The target is the glycerol uptake operon antiterminator regulatory protein from Bacillota.

Target sequence: MKKKIIQMMEDNPLIAAINSKRSFEKALTCESDIIFVLYGDVCSIVDIVDRLKEAGKIVMVDVDLIDGLATKETAVDYLKRATRADGIISSKSILLRAANARGLFTVHRFFLIDSKSYHNLPKQLGTSKADVVEVLPGAMPKVLSWVQDVVDVPIIASGLVCDKELVMTALQAGAVAISTTNMDVWEI

Starting minibinder sequence: FSVEETMLAIGLVSDFVIDSGDKQDLRMFIGYLQERAAEAKDPGLKKHIEGSIKRLQDKLAEVLAAE

Computed backbone of the complex, before any changes:
């Protein structure tokens, strides 16, 4: 299952990241196979995921961004039991370990803003053992190249990747996929 | 990372965190930038970091007031 999800990223590298009801509605019919859910709450997340799954999507939920969930393993248990989510996105290693133990796909989000954060990345990934990394900012191709030198898992470029040139540049720099909230980019 | 690359990256990540509005990301990134401001030797970088902190703090206050 996890290898198949990575293959889907390689085959269709544009991931639709939704942060609003409008983007959710657009994602139901978009060409992307994989959807990152970056909003919601404990009351709405089950329906959001169910409707995306009914549309044939692979769904990853950013557990850090769901209102009403604590930074605890039980939040991962809730999402696993109550939703059909395929995976979890988080910046928190404890939640990613919990998701891995439950057979969920894991995306470790990293904010890379300086040399210190870059040099800490391999240690943090070694702790989380995530299936892939998501790197912000994704619009800096040299940073993506540098990350590729220090990790052995696929890289998703994310964060304000807002036009075709930036998408192509990120892919050329080694990203396996692009996650973007910019709905115009979803149709490239 | 050059100073210019660091300033660009901080701006891009700040914009993302503000747009998402997540309290934990806002608090984490503010804390991280505060440490970087204390360590910054380039005056322009330090001023940029401090400006970014203010933007993030304003957003955090907005999010907390809406609760």

All structures here are computed, so every effect on binding is a prediction rather than a measurement.

## Mutant 1: Gln24His

Problem: Binder Gln24, in helix 2, makes no consistent contact with the target. What does histidine do here?

Solution: The mutant ranks about level with the start, which remains the running best. His24 only grazes target Asp67, probably too lightly to matter.

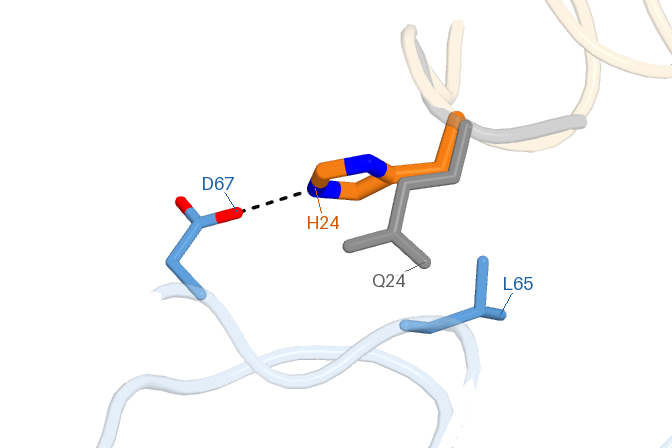
Gln24His near target Leu65 and Asp67, with the old binder overlaid on the new pose, the old side chain gray, the new one orange and target residues blue. Here and below, any dashes link polar atoms that lie close in one sampled model; only those that persist from model to model count as bonds in the text.

## Mutant 2: Ala9Leu

Problem: In binder helix 1, Ala9 nestles against target Ile113, Pro137 and Met140. How does the larger leucine fare?

Solution: It ranks worse. The mutant cannot be placed reliably on the target, so its contacts are unknown. Plausibly, the space that fits alanine's methyl group is too tight for leucine.

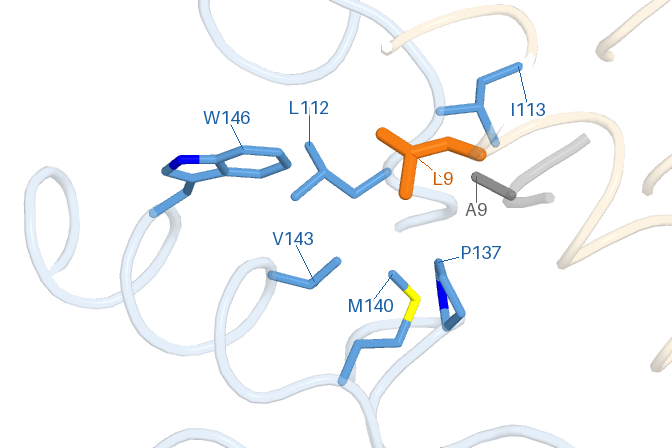
Ala9Leu with target residues including Ile113, Pro137 and Met140.

## Mutant 3: Val63Ile

Problem: Binder Val63, in helix 3, has no regular partner on the target. Does isoleucine change the ranking?

Solution: The ranking hardly moves, and valine stays. Ile63 does not engage the target either, which probably explains the result.

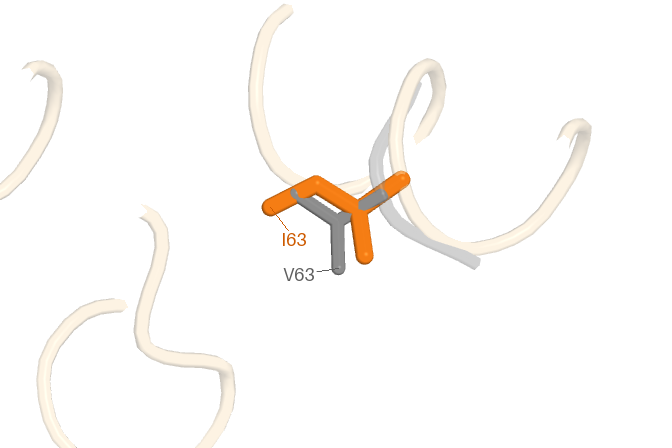
Val63Ile, with the old binder overlaid on the new pose and no target residue near enough to draw.

## Mutant 4: Asp19Trp

Problem: Asp19, in binder helix 1, forms no lasting target contact. What follows from a bulky tryptophan?

Solution: The mutant ranks about the same and is set aside. Trp19 reaches target Asn19, Leu38 and Leu65. Contacts also appear with target Ser91 and Lys92, while binder Val13 loses target Pro137. A wider footprint brings no clear predicted gain here.

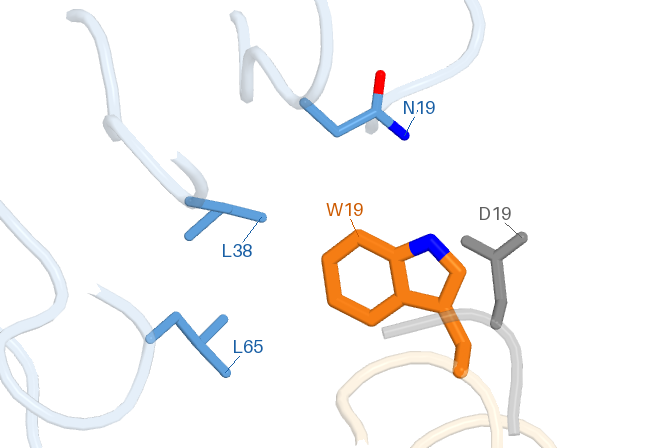
Asp19Trp with target Asn19, Leu38 and Leu65.

## Mutant 5: Phe16Met

Problem: Binder Phe16, in helix 1, rests on target Leu136. How does flexible methionine compare?

Solution: The two rank about equally, so phenylalanine remains. Met16 touches target Leu136, Gly159 and Leu160, and binder Lys23 and Arg36 gain salt bridges to target Asp67 and Asp114, respectively. The aromatic ring seems dispensable.

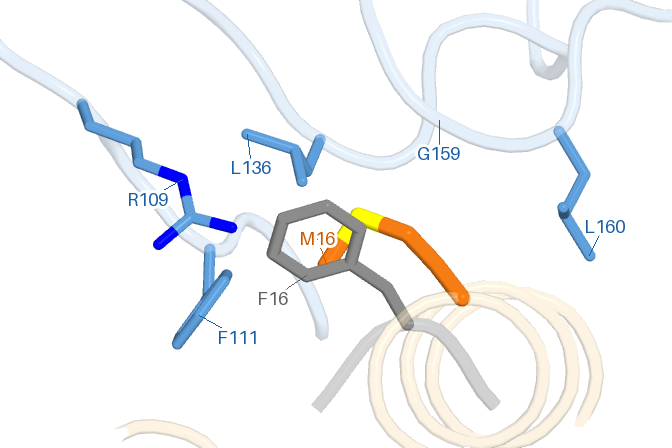
Phe16Met with target residues including Leu136, Gly159 and Leu160.

## Mutant 6: Glu5Asp

Problem: Glu5, early in binder helix 1, lies against target Met140. What happens when this acid is shortened by one carbon?

Solution: Glu5Asp ranks better and becomes the running best. Asp5 forms a salt bridge with target Lys142, and binder Arg36 gains one with target Asp114. A short polar side chain may fit this spot better, though the contacts do not establish that charge is responsible.

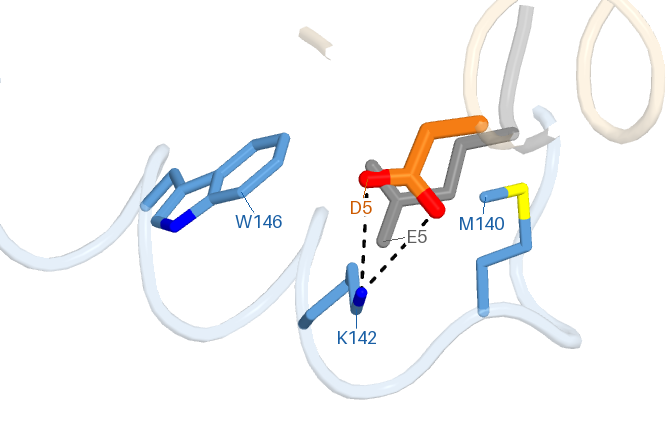
Glu5Asp with target Met140, Lys142 and Trp146.

## Mutant 7: Arg36Met

Problem: Binder Arg36, in helix 2, pairs with target Asp114 but also lies against the like-charged target Lys116. How does neutral methionine rank?

Solution: It ranks worse, so arginine stays. Met36 still touches Asp114, without a salt bridge, and some contacts with target Phe111 and Leu160 disappear elsewhere. The charge pair may be worth more than relief from the repulsion.

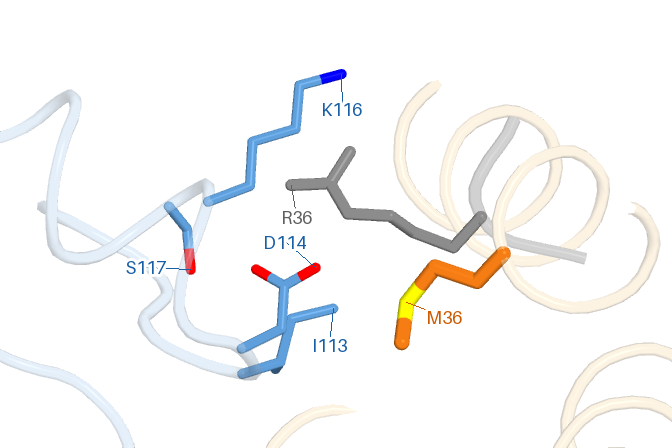
Arg36Met with target Ile113, Asp114, Lys116 and Ser117.

## Mutant 8: Leu12Met

Problem: Leu12, in binder helix 1, covers target Pro137 and Met140. What does the longer, unbranched methionine do?

Solution: This mutant ranks worse, even though Met12 keeps those partners and adds target Ala139 and Leu160. Binder Arg36 loses its salt bridge to target Asp114. That loss, or the cost of ordering a flexible side chain, may be responsible.

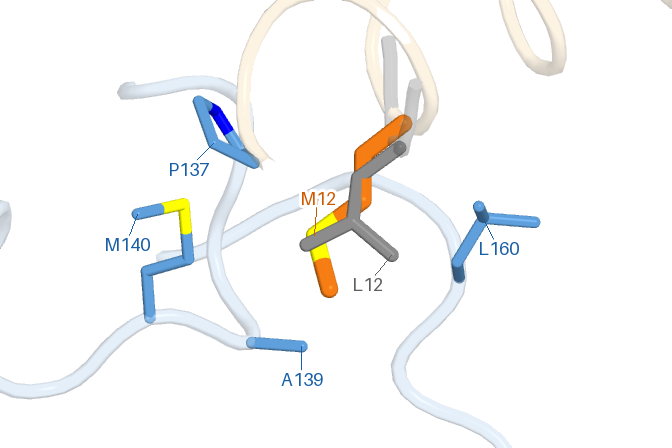
Leu12Met with target Pro137, Ala139, Met140 and Leu160.

## Mutant 9: Asp5Ile

Problem: Binder Asp5 forms a salt bridge with target Lys142. What if hydrophobic isoleucine takes its place?

Solution: The design ranks far worse, and modelling gives no dependable arrangement of the complex. A greasy, branched side chain may be a poor neighbor for lysine's charge, but there are no contacts to confirm this.

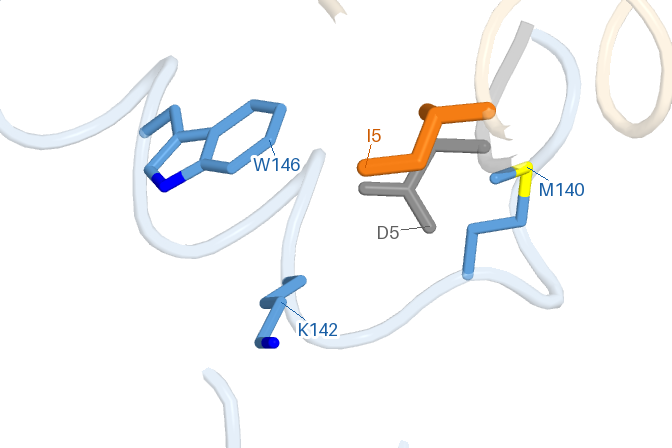
Asp5Ile with target Met140, Lys142 and Trp146.

## Mutant 10: Phe1Leu

Problem: Phe1, in the binder's opening loop, contacts target Leu112 through Ser115, Tyr118, Val143 and Trp146, with a backbone hydrogen bond to Ser115. How does leucine compare?

Solution: Leucine ranks worse. Of those partners it retains only Asp114 and Trp146, and binder Arg36 loses its salt bridge. The broad aromatic ring probably fills this pocket more completely.

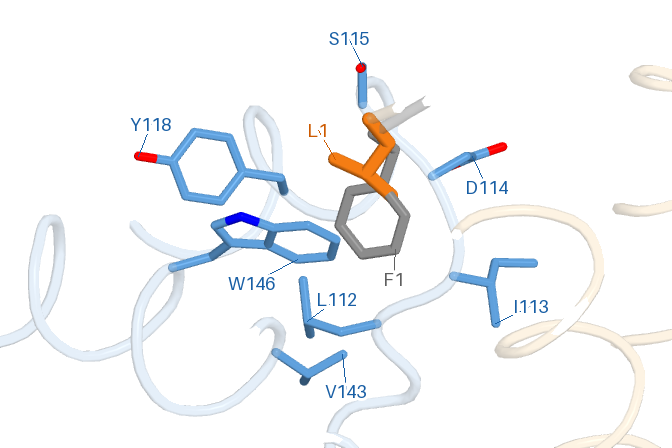
Phe1Leu with target residues including Ser115, Tyr118, Val143 and Trp146.

## Mutant 11: Gln24His

Problem: In the running best, which carries Asp5, binder Gln24 brushes target Asp64 and Leu65. What does histidine do in this background?

Solution: Here it ranks better and joins the running best. His24 sits against target Leu65 and hydrogen-bonds to target Asp67, which also gains a salt bridge from binder Lys23. The same mutation was neutral earlier, so Glu5Asp may have shifted the binder enough for histidine to engage.

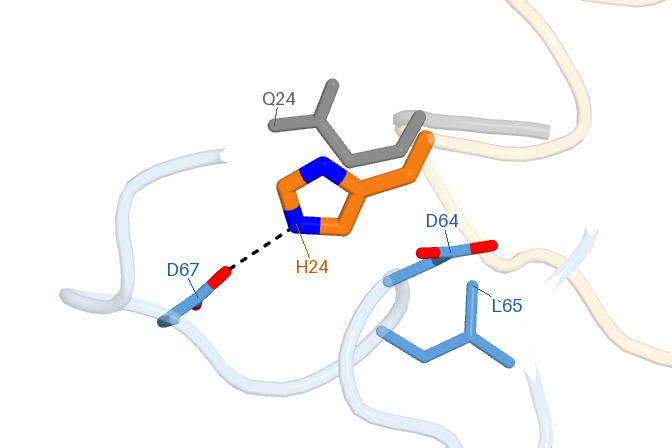
Gln24His with target Asp64, Leu65 and Asp67.

## Mutant 12: Arg36Tyr

Problem: Binder Arg36 still bridges to target Asp114 and touches target Lys116. What is the effect of aromatic tyrosine?

Solution: Arg36Tyr ranks far worse. Tyr36 meets target Ile113 and Asp114, but the salt bridge is gone, as is one between binder Glu39 and target Lys116. Together with the methionine result, this suggests that positive charge matters here.

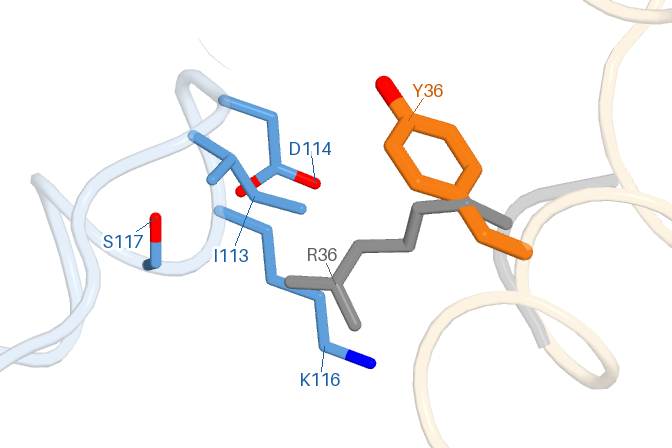
Arg36Tyr with target Ile113, Asp114, Lys116 and Ser117.

## Mutant 13: Phe16Glu

Problem: Binder Phe16 now lies across target Leu136, Gly159 and Leu160. How does negatively charged glutamate fare?

Solution: The rank is essentially unchanged, and the mutation is not kept. Glu16 gives up Leu136, stays against Gly159 and Leu160, and hydrogen-bonds to the Leu160 backbone. That bond may offset the lost hydrophobic contact.

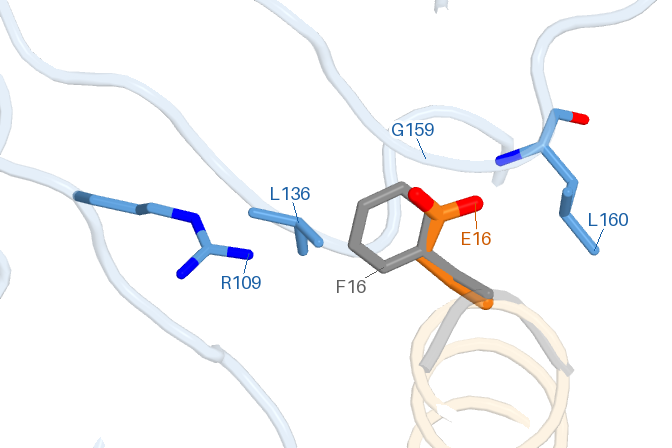
Phe16Glu with target Arg109, Leu136, Gly159 and Leu160.

## Mutant 14: Tyr32Leu

Problem: Tyr32, in binder helix 2, only skims target Phe111 in the running best. What does leucine do instead?

Solution: The mutant ranks better and takes over as the running best. Leu32 settles against target Ile113. A compact nonpolar side chain probably suits this hydrophobic surface better than tyrosine's long, hydroxyl-tipped one.

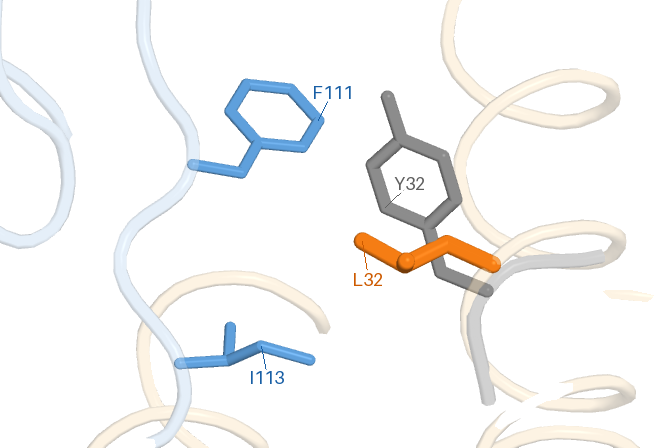
Tyr32Leu with target Phe111 and Ile113.

## Mutant 15: Phe16Asp

Problem: Binder Phe16 continues to touch target Leu136, Gly159 and Leu160. What about the short acid aspartate?

Solution: It ranks on a par with the running best, which keeps Phe16. Asp16 contacts Gly159 and Leu160 without glutamate's hydrogen bond, so the simplest reading is that this position is tolerant.

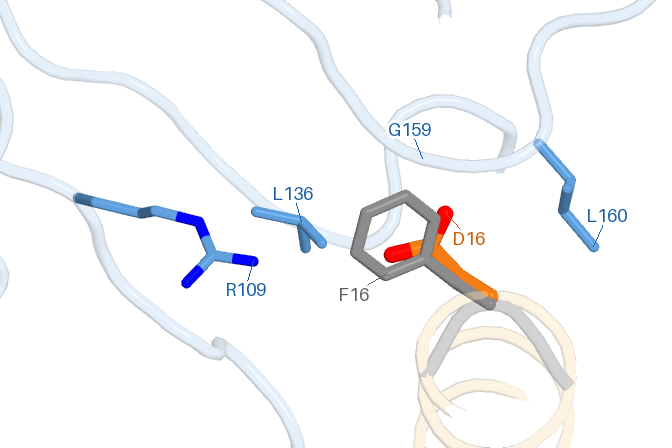
Phe16Asp with target Arg109, Leu136, Gly159 and Leu160.

## Mutant 16: Ser20His

Problem: Ser20, late in binder helix 1, makes glancing contact with target Asn19. How does the larger histidine rank?

Solution: Far worse is the answer. His20 presses against target Asn19 and Thr181, while binder Phe1, Thr6 and Phe16 lose target Tyr118, Asp114 and Leu160, respectively. Binder Asp22 also comes near the like-charged target Asp67. The added bulk may lever the binder out of position.

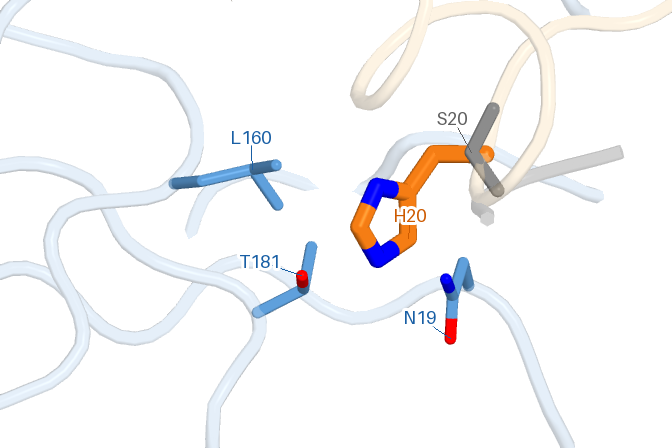
Ser20His with target Asn19, Leu160 and Thr181.

## Mutant 17: Asp5Asn

Problem: Binder Asp5 touches target Met140 and pairs with target Lys142. What happens with asparagine, similar in shape but uncharged?

Solution: The ranking holds about steady, and aspartate is retained. Asn5 keeps Met140 but loses Lys142. Since glutamate and isoleucine both rank worse than aspartate, short length and polarity appear to matter more than the salt bridge.

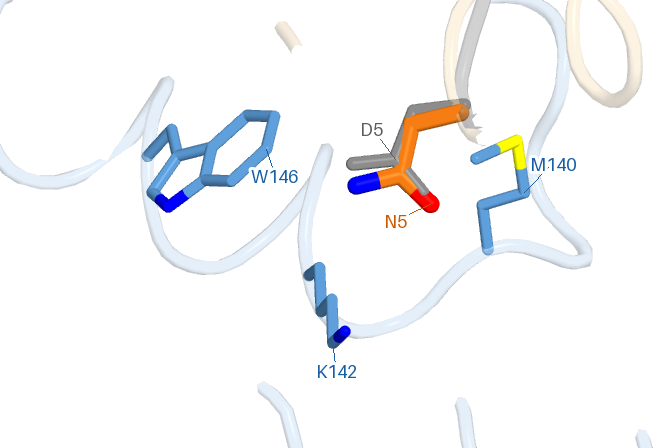
Asp5Asn with target Met140, Lys142 and Trp146.

## What the predictions favor

The best design overall carries Glu5Asp, Gln24His and Tyr32Leu. It ranks far better than the start, and its interface is predicted with confidence.

Final sequence: FSVEDTMLAIGLVSDFVIDSGDKHDLRMFIGLLQERAAEAKDPGLKKHIEGSIKRLQDKLAEVLAAE

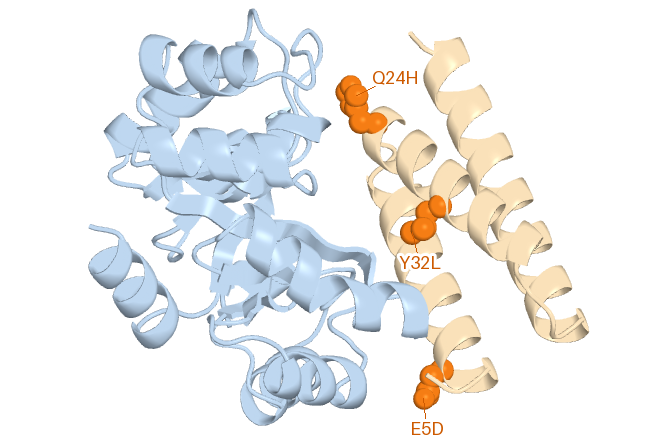
The final complex, with the target pale blue, the binder pale orange and the side chains changed by Glu5Asp, Gln24His and Tyr32Leu as orange spheres.

The predictions favor a closely fitted hydrophobic face over target Phe111, Ile113, Pro137 and Met140. On the binder, that means small Ala9 and leucine at positions 12 and 32, alongside the untested Val13, Met28 and Phe29. Aromatic binder Phe1 is preferred beside target Tyr118, Val143 and Trp146.

Around this core, they favor a short polar residue at binder position 5, arginine at 36 facing target Asp114 and, with Asp5 present, histidine at 24 facing target Asp67. Binder position 16 accepts varied chemistry, and the mutations tried at 19 and 63 make little difference. The changes to avoid are added bulk at 9 or 20, leucine at 1, isoleucine at 5, methionine at 12 and loss of the positive charge at 36.